The target is a putative polyhydroxyalkanoic acid system protein (PHA_gran_rgn) from Hyphomicrobiales.

Target sequence: MSKPIIIVIPHQLGRAEAGRRLKSGLAGIETTLRDKLPILEQTWTEDHLEFRIRLFGYATGGSIDVEDDAVRLLVQLPWPLAVLASKATALIQKQGRTMLEKK

Starting nanobody, numbered sequentially along the chain: EVQLVESGGGLVQPGGSLRLSCAASGYTGPPAIMGWYRQAPGKGREFVAAILVSGSTNYADSVKGRFTISRDNSKNTVYLQMNSLRAEDTAVYYCAAMPDDRPIIIYWGQGTQVTVSS

Modelled complex:
Amino acid sequence: MSKPIIIVIPHQLGRAEAGRRLKSGLAGIETTLRDKLPILEQTWTEDHLEFRIRLFGYATGGSIDVEDDAVRLLVQLPWPLAVLASKATALIQKQGRTMLEKK
Amino acid sequence: EVQLVESGGGLVQPGGSLRLSCAASGYTGPPAIMGWYRQAPGKGREFVAAILVSGSTNYADSVKGRFTISRDNSKNTVYLQMNSLRAEDTAVYYCAAMPDDRPIIIYWGQGTQVTVSS
Repeated sequence: MSKPIIIVIPHQLGRAEAGRRLKSGLAGIETTLRDKLPILEQTWTEDHLEFRIRLFGYATGGSIDVEDDAVRLLVQLPWPLAVLASKATALIQKQGRTMLEKK
Repeated sequence: EVQLVESGGGLVQPGGSLRLSCAASGYTGPPAIMGWYRQAPGKGREFVAAILVSGSTNYADSVKGRFTISRDNSKNTVYLQMNSLRAEDTAVYYCAAMPDDRPIIIYWGQGTQVTVSS
């Protein structure tokens, strides 16, 4: 499948706090996965992240946009990995919802 | 708990062959992806080959035509047939698996040493 997977995670934190939490969460994930899932590129521009990773030899990537009331994740999946799309979407939505919960 | 156990490593002359095996346990069904990575001394872990539960395969360019990955889903086992081995193939080979029910999470074996002596 050549189309991106779009994941929208609503929040009530406002753009600045949601961005802060996301940057902190991603830093922790990168440290944990550094040697096992090398990040090829990660570039923040204000409230937009571009990323690329390699998974089992497949290059994939996407973007994250932080908005006032939602975080929008766009992930490109190479066709052979499309079988993982629904479960990966559900996991990302669950983890993102937890990360962005107003406390 | 998911466990991956590699076997089949060893010492071989250049041009020789080895067959690696990796058995996965603790899964309730076949993993969505199984594959092999390798790590040579002083280097990072490098992708070698992968096979999806569908049978689709992917290979690093450096091993295409020489290595063949296969899987036996009834045994949750992945195999790597390594032919025409070269000194640069010397590494610890790690089995890796991604479960179907926990995508993005990768489980790793302890590794098996492959040494190709010139």

All structures and outcomes described here are computed predictions, and none has been measured.

## Step 1: Thr57Ile/Ile106Gln

Binder Thr57, in CDR2, grazes target Tyr58, while Ile106, in CDR3, packs against target Leu55 and Phe56. The predicted effect of Thr57Ile/Ile106Gln on binding is favorable, and the variant becomes the parent.

Ile57 makes no steady contact. Gln106 keeps both neighbors and adds target Lys36, through packing and a backbone-to-backbone hydrogen bond. Binder Ile104 and Ile105 also gain contacts, so CDR3 may be better seated, although neither substitution is tested alone.

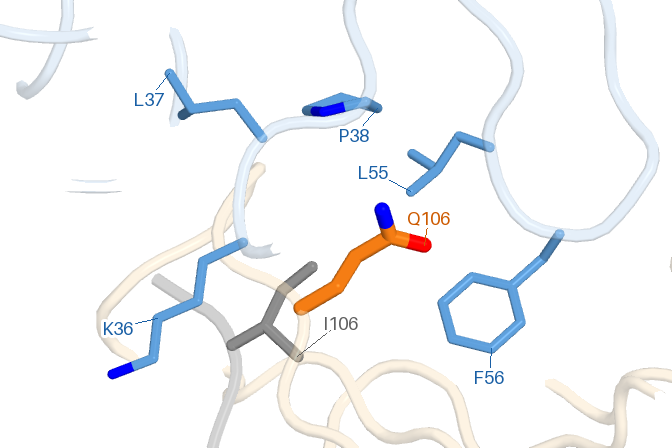
Ile106Gln beside target Lys36, Leu55 and Phe56, with the old side chain gray, the new one orange and target residues blue. Here and below, any dashes link polar atoms that lie close in one sampled model; only those that persist from model to model count as bonds in the text.

## Step 2: Ala96Tyr/Ile105Arg

In CDR3, Ala96 touches target Phe56 and Ile105 lies against target Lys36. Carrying Ala96Tyr/Ile105Arg, the modelled complex appears far less stable than the parent's.

No reliable pose emerges. Tyrosine may crowd Phe56, or arginine may repel the like-charged Lys36.

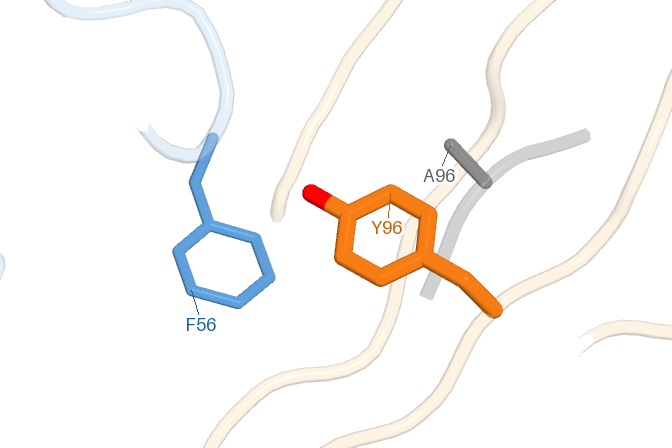
Ala96Tyr with target Phe56.

## Step 3: Leu52Trp

Leu52, in CDR2, rests on Pro80 in a target helix. When you put Leu52Trp into the binder, predicted affinity falls, and the parent is kept.

The tryptophan packs against target Tyr58, Pro80 and Leu81 and hydrogen-bonds to the Pro80 backbone. These added contacts do not explain the decline.

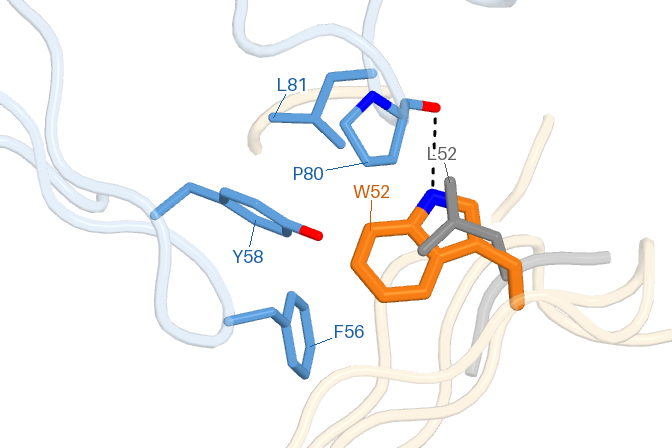
Leu52Trp near target Tyr58, Pro80 and Leu81.

## Step 4: Ile33Val/Ile105Leu

Ile33, in CDR1, contacts target Phe56, and Ile105 contacts target Lys36. Should the binder carry Ile33Val/Ile105Leu, its affinity is expected to hold roughly steady. The parent stays.

Both new residues keep the same partners, suggesting that these positions tolerate small changes in aliphatic shape.

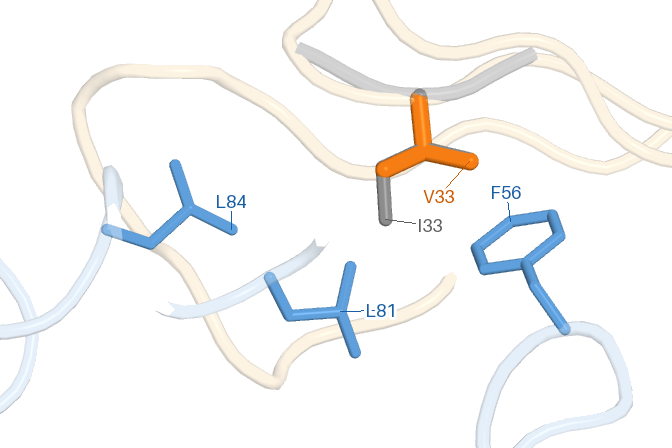
Ile33Val with target Phe56, Leu81 and Leu84.

## Step 5: Gly35Ser

Gly35, at the end of CDR1, only just reaches target Phe56. Gly35Ser is predicted to be strongly unfavorable and is discarded.

The variant has no dependable pose. Glycine, lacking a side chain, probably leaves room for the target's ring, and serine would push a polar hydroxyl into that space.

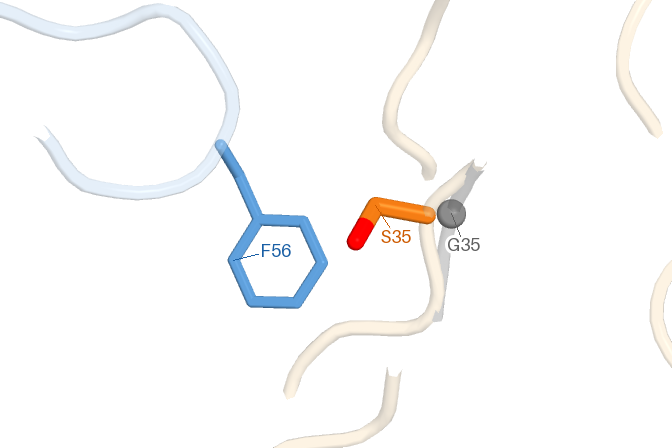
Gly35Ser, laid onto the parent's pose, beside target Phe56.

## Step 6: Ile105Asp

Binder Ile105 packs against Lys36 in a target loop. With Ile105Asp, the modelled complex appears much less stable than the parent's.

The aspartate hardly reaches Lys36 and forms no salt bridge, while binder Ile104 loses target Pro38. Nonpolar packing probably matters here, and an opposite charge nearby does not guarantee an ion pair.

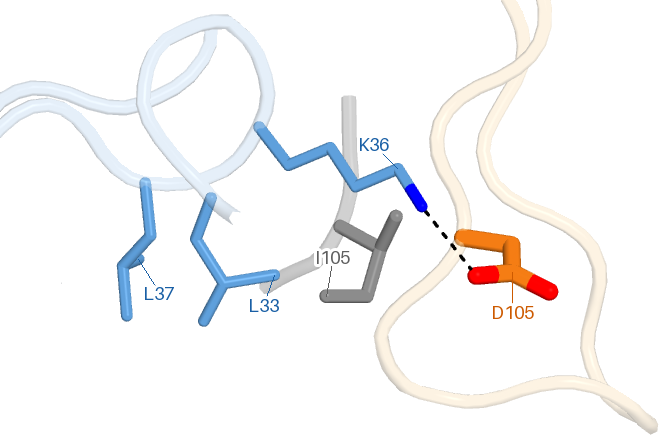
Ile105Asp near target Leu33, Lys36 and Leu37.

## Step 7: Ile104Thr/Gln106His

In CDR3, Ile104 touches target Pro38 and Ile92. Gln106 hydrogen-bonds to the backbone of target Lys36 and packs against Lys36, Leu55 and Phe56. Putting Ile104Thr/Gln106His into the binder lowers predicted affinity, so the parent stands.

Thr104 has no steady partner, and His106 retains only Phe56. The salt bridge from binder Asp100 to target Lys87 also disappears, suggesting a wider loosening of CDR3.

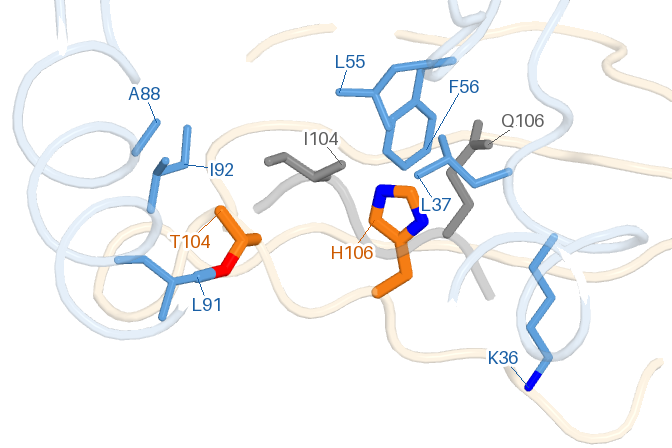
Ile104Thr/Gln106His with target Lys36, Leu55, Phe56 and Ile92.

## Step 8: Ile104Thr

This step changes only Ile104, the binder's contact with target Pro38 and Ile92. Should the binder carry Ile104Thr, its affinity is expected to fall, and the substitution is dropped.

Threonine merely brushes target Leu91. The Asp100 salt bridge and the Gln106 backbone hydrogen bond are both lost, so this substitution suffices to disturb the binder's loop. A larger, nonpolar residue at 104 probably anchors its neighbors.

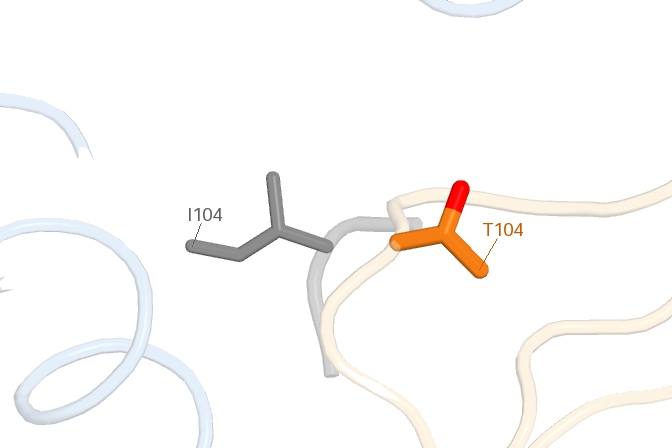
Ile104Thr, with the old binder laid onto the new pose and no target residue close enough to draw.

## Step 9: Asn58Tyr

Binder Asn58, in CDR2, hydrogen-bonds to the backbone of target Phe56 and packs against target Tyr58. The computed effect of Asn58Tyr on binding is highly unfavorable.

No trustworthy pose is found. The short amide probably fits the target's backbone at a distance that a bulky phenol cannot match.

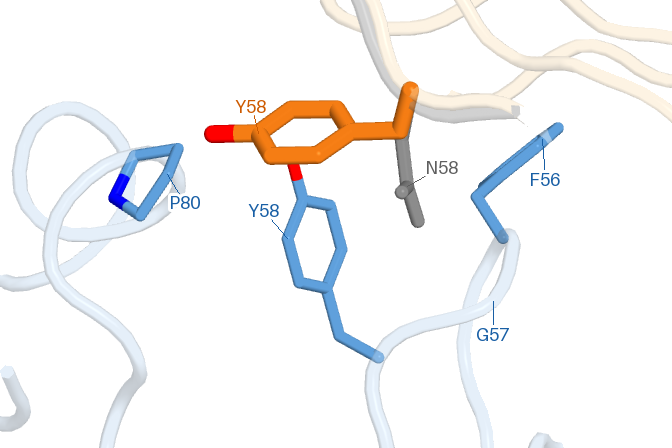
Asn58Tyr, laid onto the parent's pose, near target Phe56, Gly57 and Tyr58.

## Step 10: Leu52Arg

The parent's Leu52 sits against target Pro80. Carrying Leu52Arg, the complex is predicted to be far less stable, and the parent is retained.

The binder's placement becomes uncertain. This largely nonpolar patch offers no obvious partner for arginine's charge, which may be costly to bury.

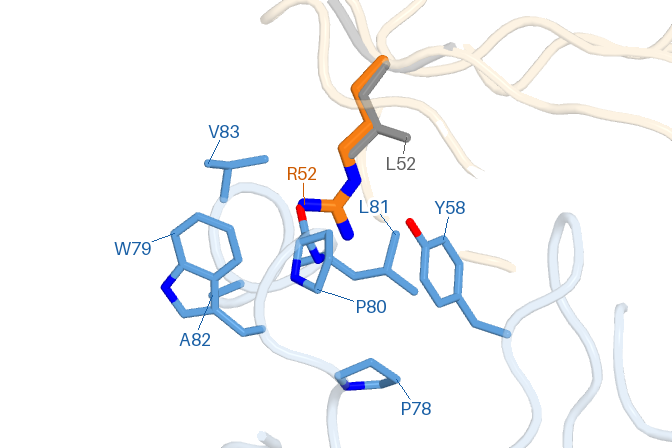
Leu52Arg, laid onto the parent's pose, near target Tyr58, Pro80, Leu81 and Val83.

## Step 11: Asp100Thr/Gln106Arg

In CDR3, Asp100 forms a salt bridge with target Lys87, and Gln106 contacts target Lys36, Leu55 and Phe56. When you put Asp100Thr/Gln106Arg into the binder, predicted affinity holds about level, and the parent stays.

Thr100 scarcely meets Lys87, while Arg106 keeps Phe56 and the backbone hydrogen bond to Lys36. The salt bridge may be dispensable, unless the two substitutions offset each other.

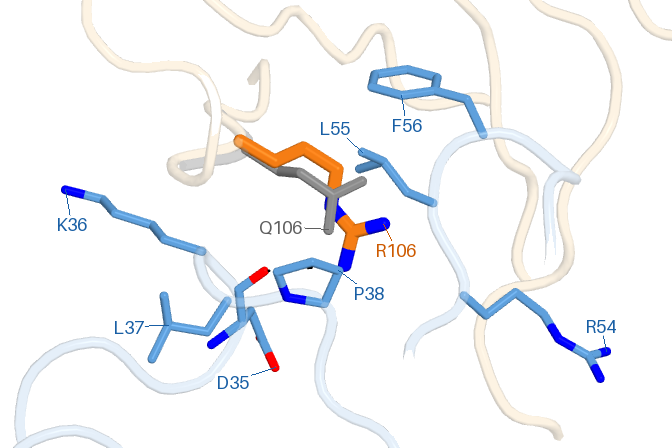
Gln106Arg with target Lys36, Leu55 and Phe56.

## Step 12: Gly35Ala/Tyr107Leu

Binder Gly35 lies at the edge of target Phe56, and Tyr107, in CDR3, packs against target Lys36. With Gly35Ala/Tyr107Leu, affinity is expected to fall, so neither substitution is kept.

Leu107 makes no steady contact. Ala35 now touches Phe56, but binder Ala50 and Ala96 lose that ring, and Asn58 loses its hydrogen bond. Even a methyl group may displace Phe56, consistent with step 5, though the change at 107 could also contribute.

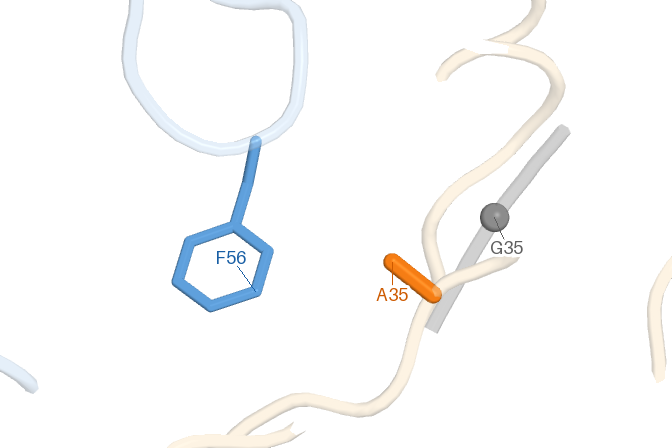
Gly35Ala beside target Phe56.

## Step 13: Ala97Leu/Gln106Ser

In CDR3, Ala97 lightly touches target Phe56, while Gln106 engages target Lys36, Leu55 and Phe56. Ala97Leu/Gln106Ser is predicted to be very unfavorable and is set aside.

Neither new residue holds a steady contact, and binder Ile104 loses target Pro38 and Ile92. Leucine may distort the base of the loop, or serine may be too short to support it.

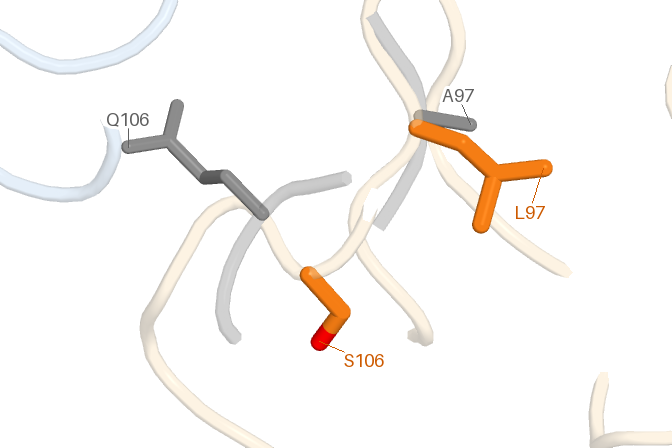
Ala97Leu/Gln106Ser, with the old binder laid onto the new pose and no target residue close enough to draw.

## Step 14: Ile104Phe

Binder Ile104 bridges target Pro38 and Ile92. Carrying Ile104Phe, the modelled complex appears more stable than the parent's, and this variant becomes the new parent.

The ring packs against target Pro38, Ile53, Leu55, Leu77 and Ala88. It probably fills a hydrophobic pocket between strand, loops and helix that isoleucine only partly occupies. This single substitution complements step 8, where a smaller, more polar residue loses the pocket.

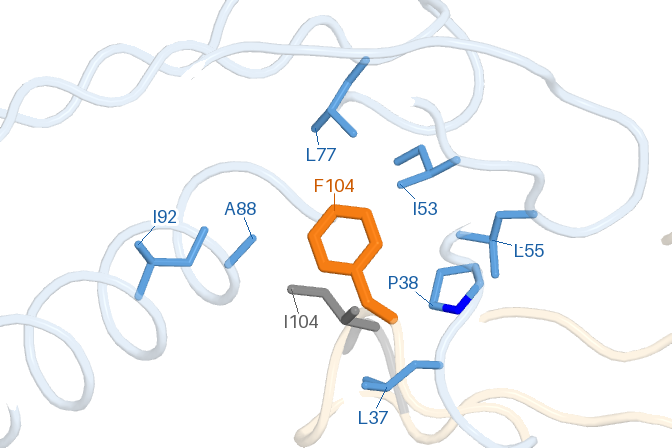
Ile104Phe among target Pro38, Ile53, Leu55, Leu77 and Ala88.

## Step 15: Leu52Trp/Tyr107Asp

In this parent, Leu52 touches target Pro80 and Leu81, and Tyr107 packs against target Lys36. When you put Leu52Trp/Tyr107Asp into the binder, predicted affinity rises, and both substitutions are carried forward.

Trp52 hydrogen-bonds to target Tyr58 and packs against it as well as Pro80, Leu81, Val83 and Leu84. Asp107 forms a salt bridge with Lys36, which aspartate at 105 does not achieve. Because Leu52Trp alone is unfavorable in step 3, the gain may come from Asp107, from a better tryptophan fit once Phe104 is present, or from both.

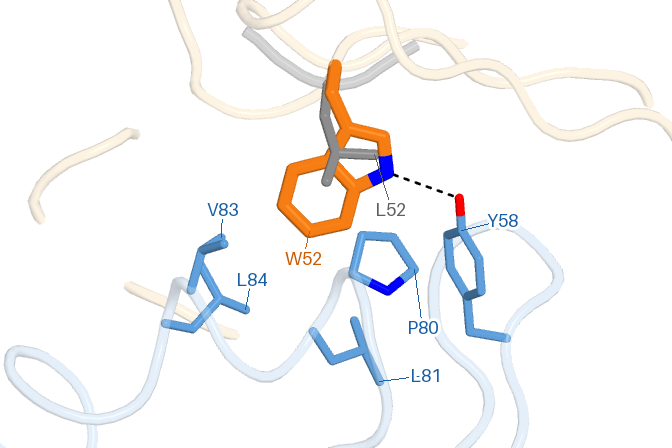
Leu52Trp against target Tyr58, Pro80, Leu81, Val83 and Leu84.

## Step 16: Ile33Arg/Phe104Val

Binder Ile33 contacts target Phe56, and Phe104 sits among target Pro38, Leu55, Leu77, Leu84 and Ala88. Should the binder carry Ile33Arg/Phe104Val, its affinity is expected to fall sharply. The parent is unchanged.

No convincing pose results. Arginine brings charge to the nonpolar surroundings of Phe56, and valine probably underfills the pocket, so either could be responsible.

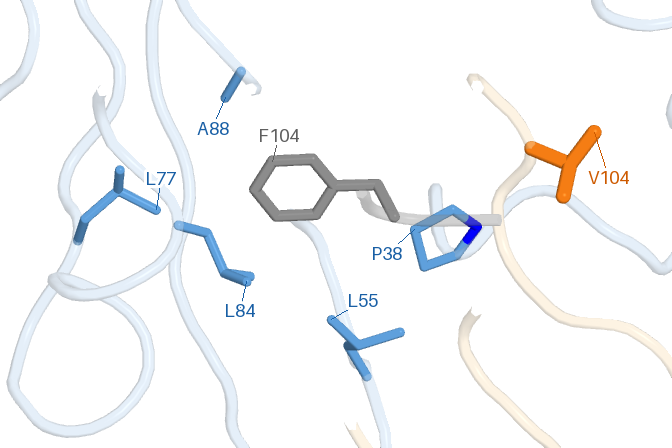
Phe104Val, laid onto the parent's pose, with target Pro38, Leu55, Leu77, Leu84 and Ala88.

## Step 17: Phe104Asp

Binder Phe104 occupies the pocket lined by target Pro38, Leu55, Leu77, Leu84 and Ala88. The predicted effect of Phe104Asp is strongly unfavorable, and phenylalanine stays.

The complex cannot be placed with confidence. Aspartate would give up the ring's packing and bury an unpaired charge among hydrophobic side chains.

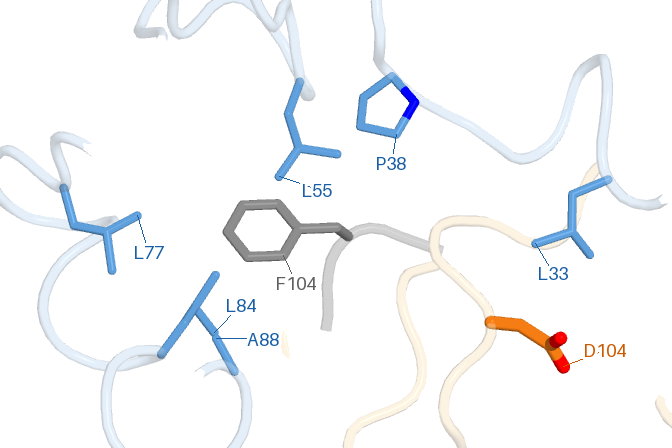
Phe104Asp, laid onto the parent's pose, near target Pro38, Leu55, Leu77 and Leu84.

## The resulting design

The best design is the parent from step 15, carrying Leu52Trp/Thr57Ile/Ile104Phe/Ile106Gln/Tyr107Asp. It is predicted to bind far better than the starting nanobody, and its interface is modelled with confidence.

Final sequence: EVQLVESGGGLVQPGGSLRLSCAASGYTGPPAIMGWYRQAPGKGREFVAAIWVSGSINYADSVKGRFTISRDNSKNTVYLQMNSLRAEDTAVYYCAAMPDDRPFIQDWGQGTQVTVSS

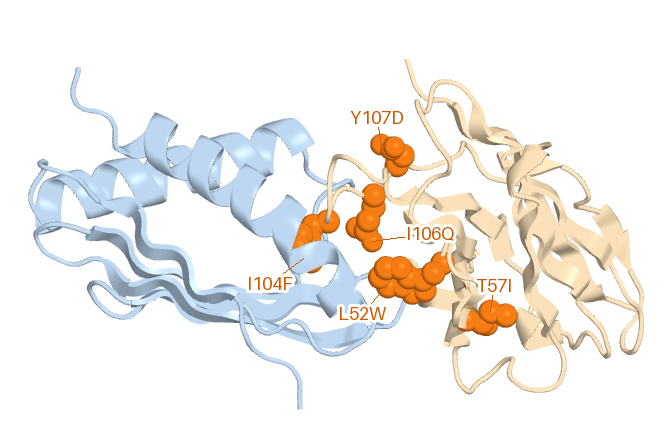
The whole final complex, with the target pale blue, the binder pale orange and side chains that differ from the start as orange spheres.

## What the target wants from a binder

The predictions favor a close-fitting cradle for target Phe56, built from binder Ile33, Tyr37, Phe47, Ala50 and Ala96. Glycine at 35 appears to leave the necessary room, and Tyr37 and Asn58 hydrogen-bond to the target's backbone. They also favor a large hydrophobic side chain at binder position 104, where phenylalanine is the best of those tried.

Along the target's Lys36 loop, the favored arrangement is an aliphatic residue at 105, a residue at 106 that preserves the backbone hydrogen bond, such as glutamine, and aspartate at 107. Against the helix at target Pro80, position 52 suits leucine, or tryptophan in the company of Phe104 and Asp107. Binder Asp100 pairs with target Lys87 but may be replaceable.

The predictions argue against added bulk around target Phe56, replacing binder Asn58 with an aromatic ring, small or polar residues at 104, and charge at the packing positions 52, 104 and 105.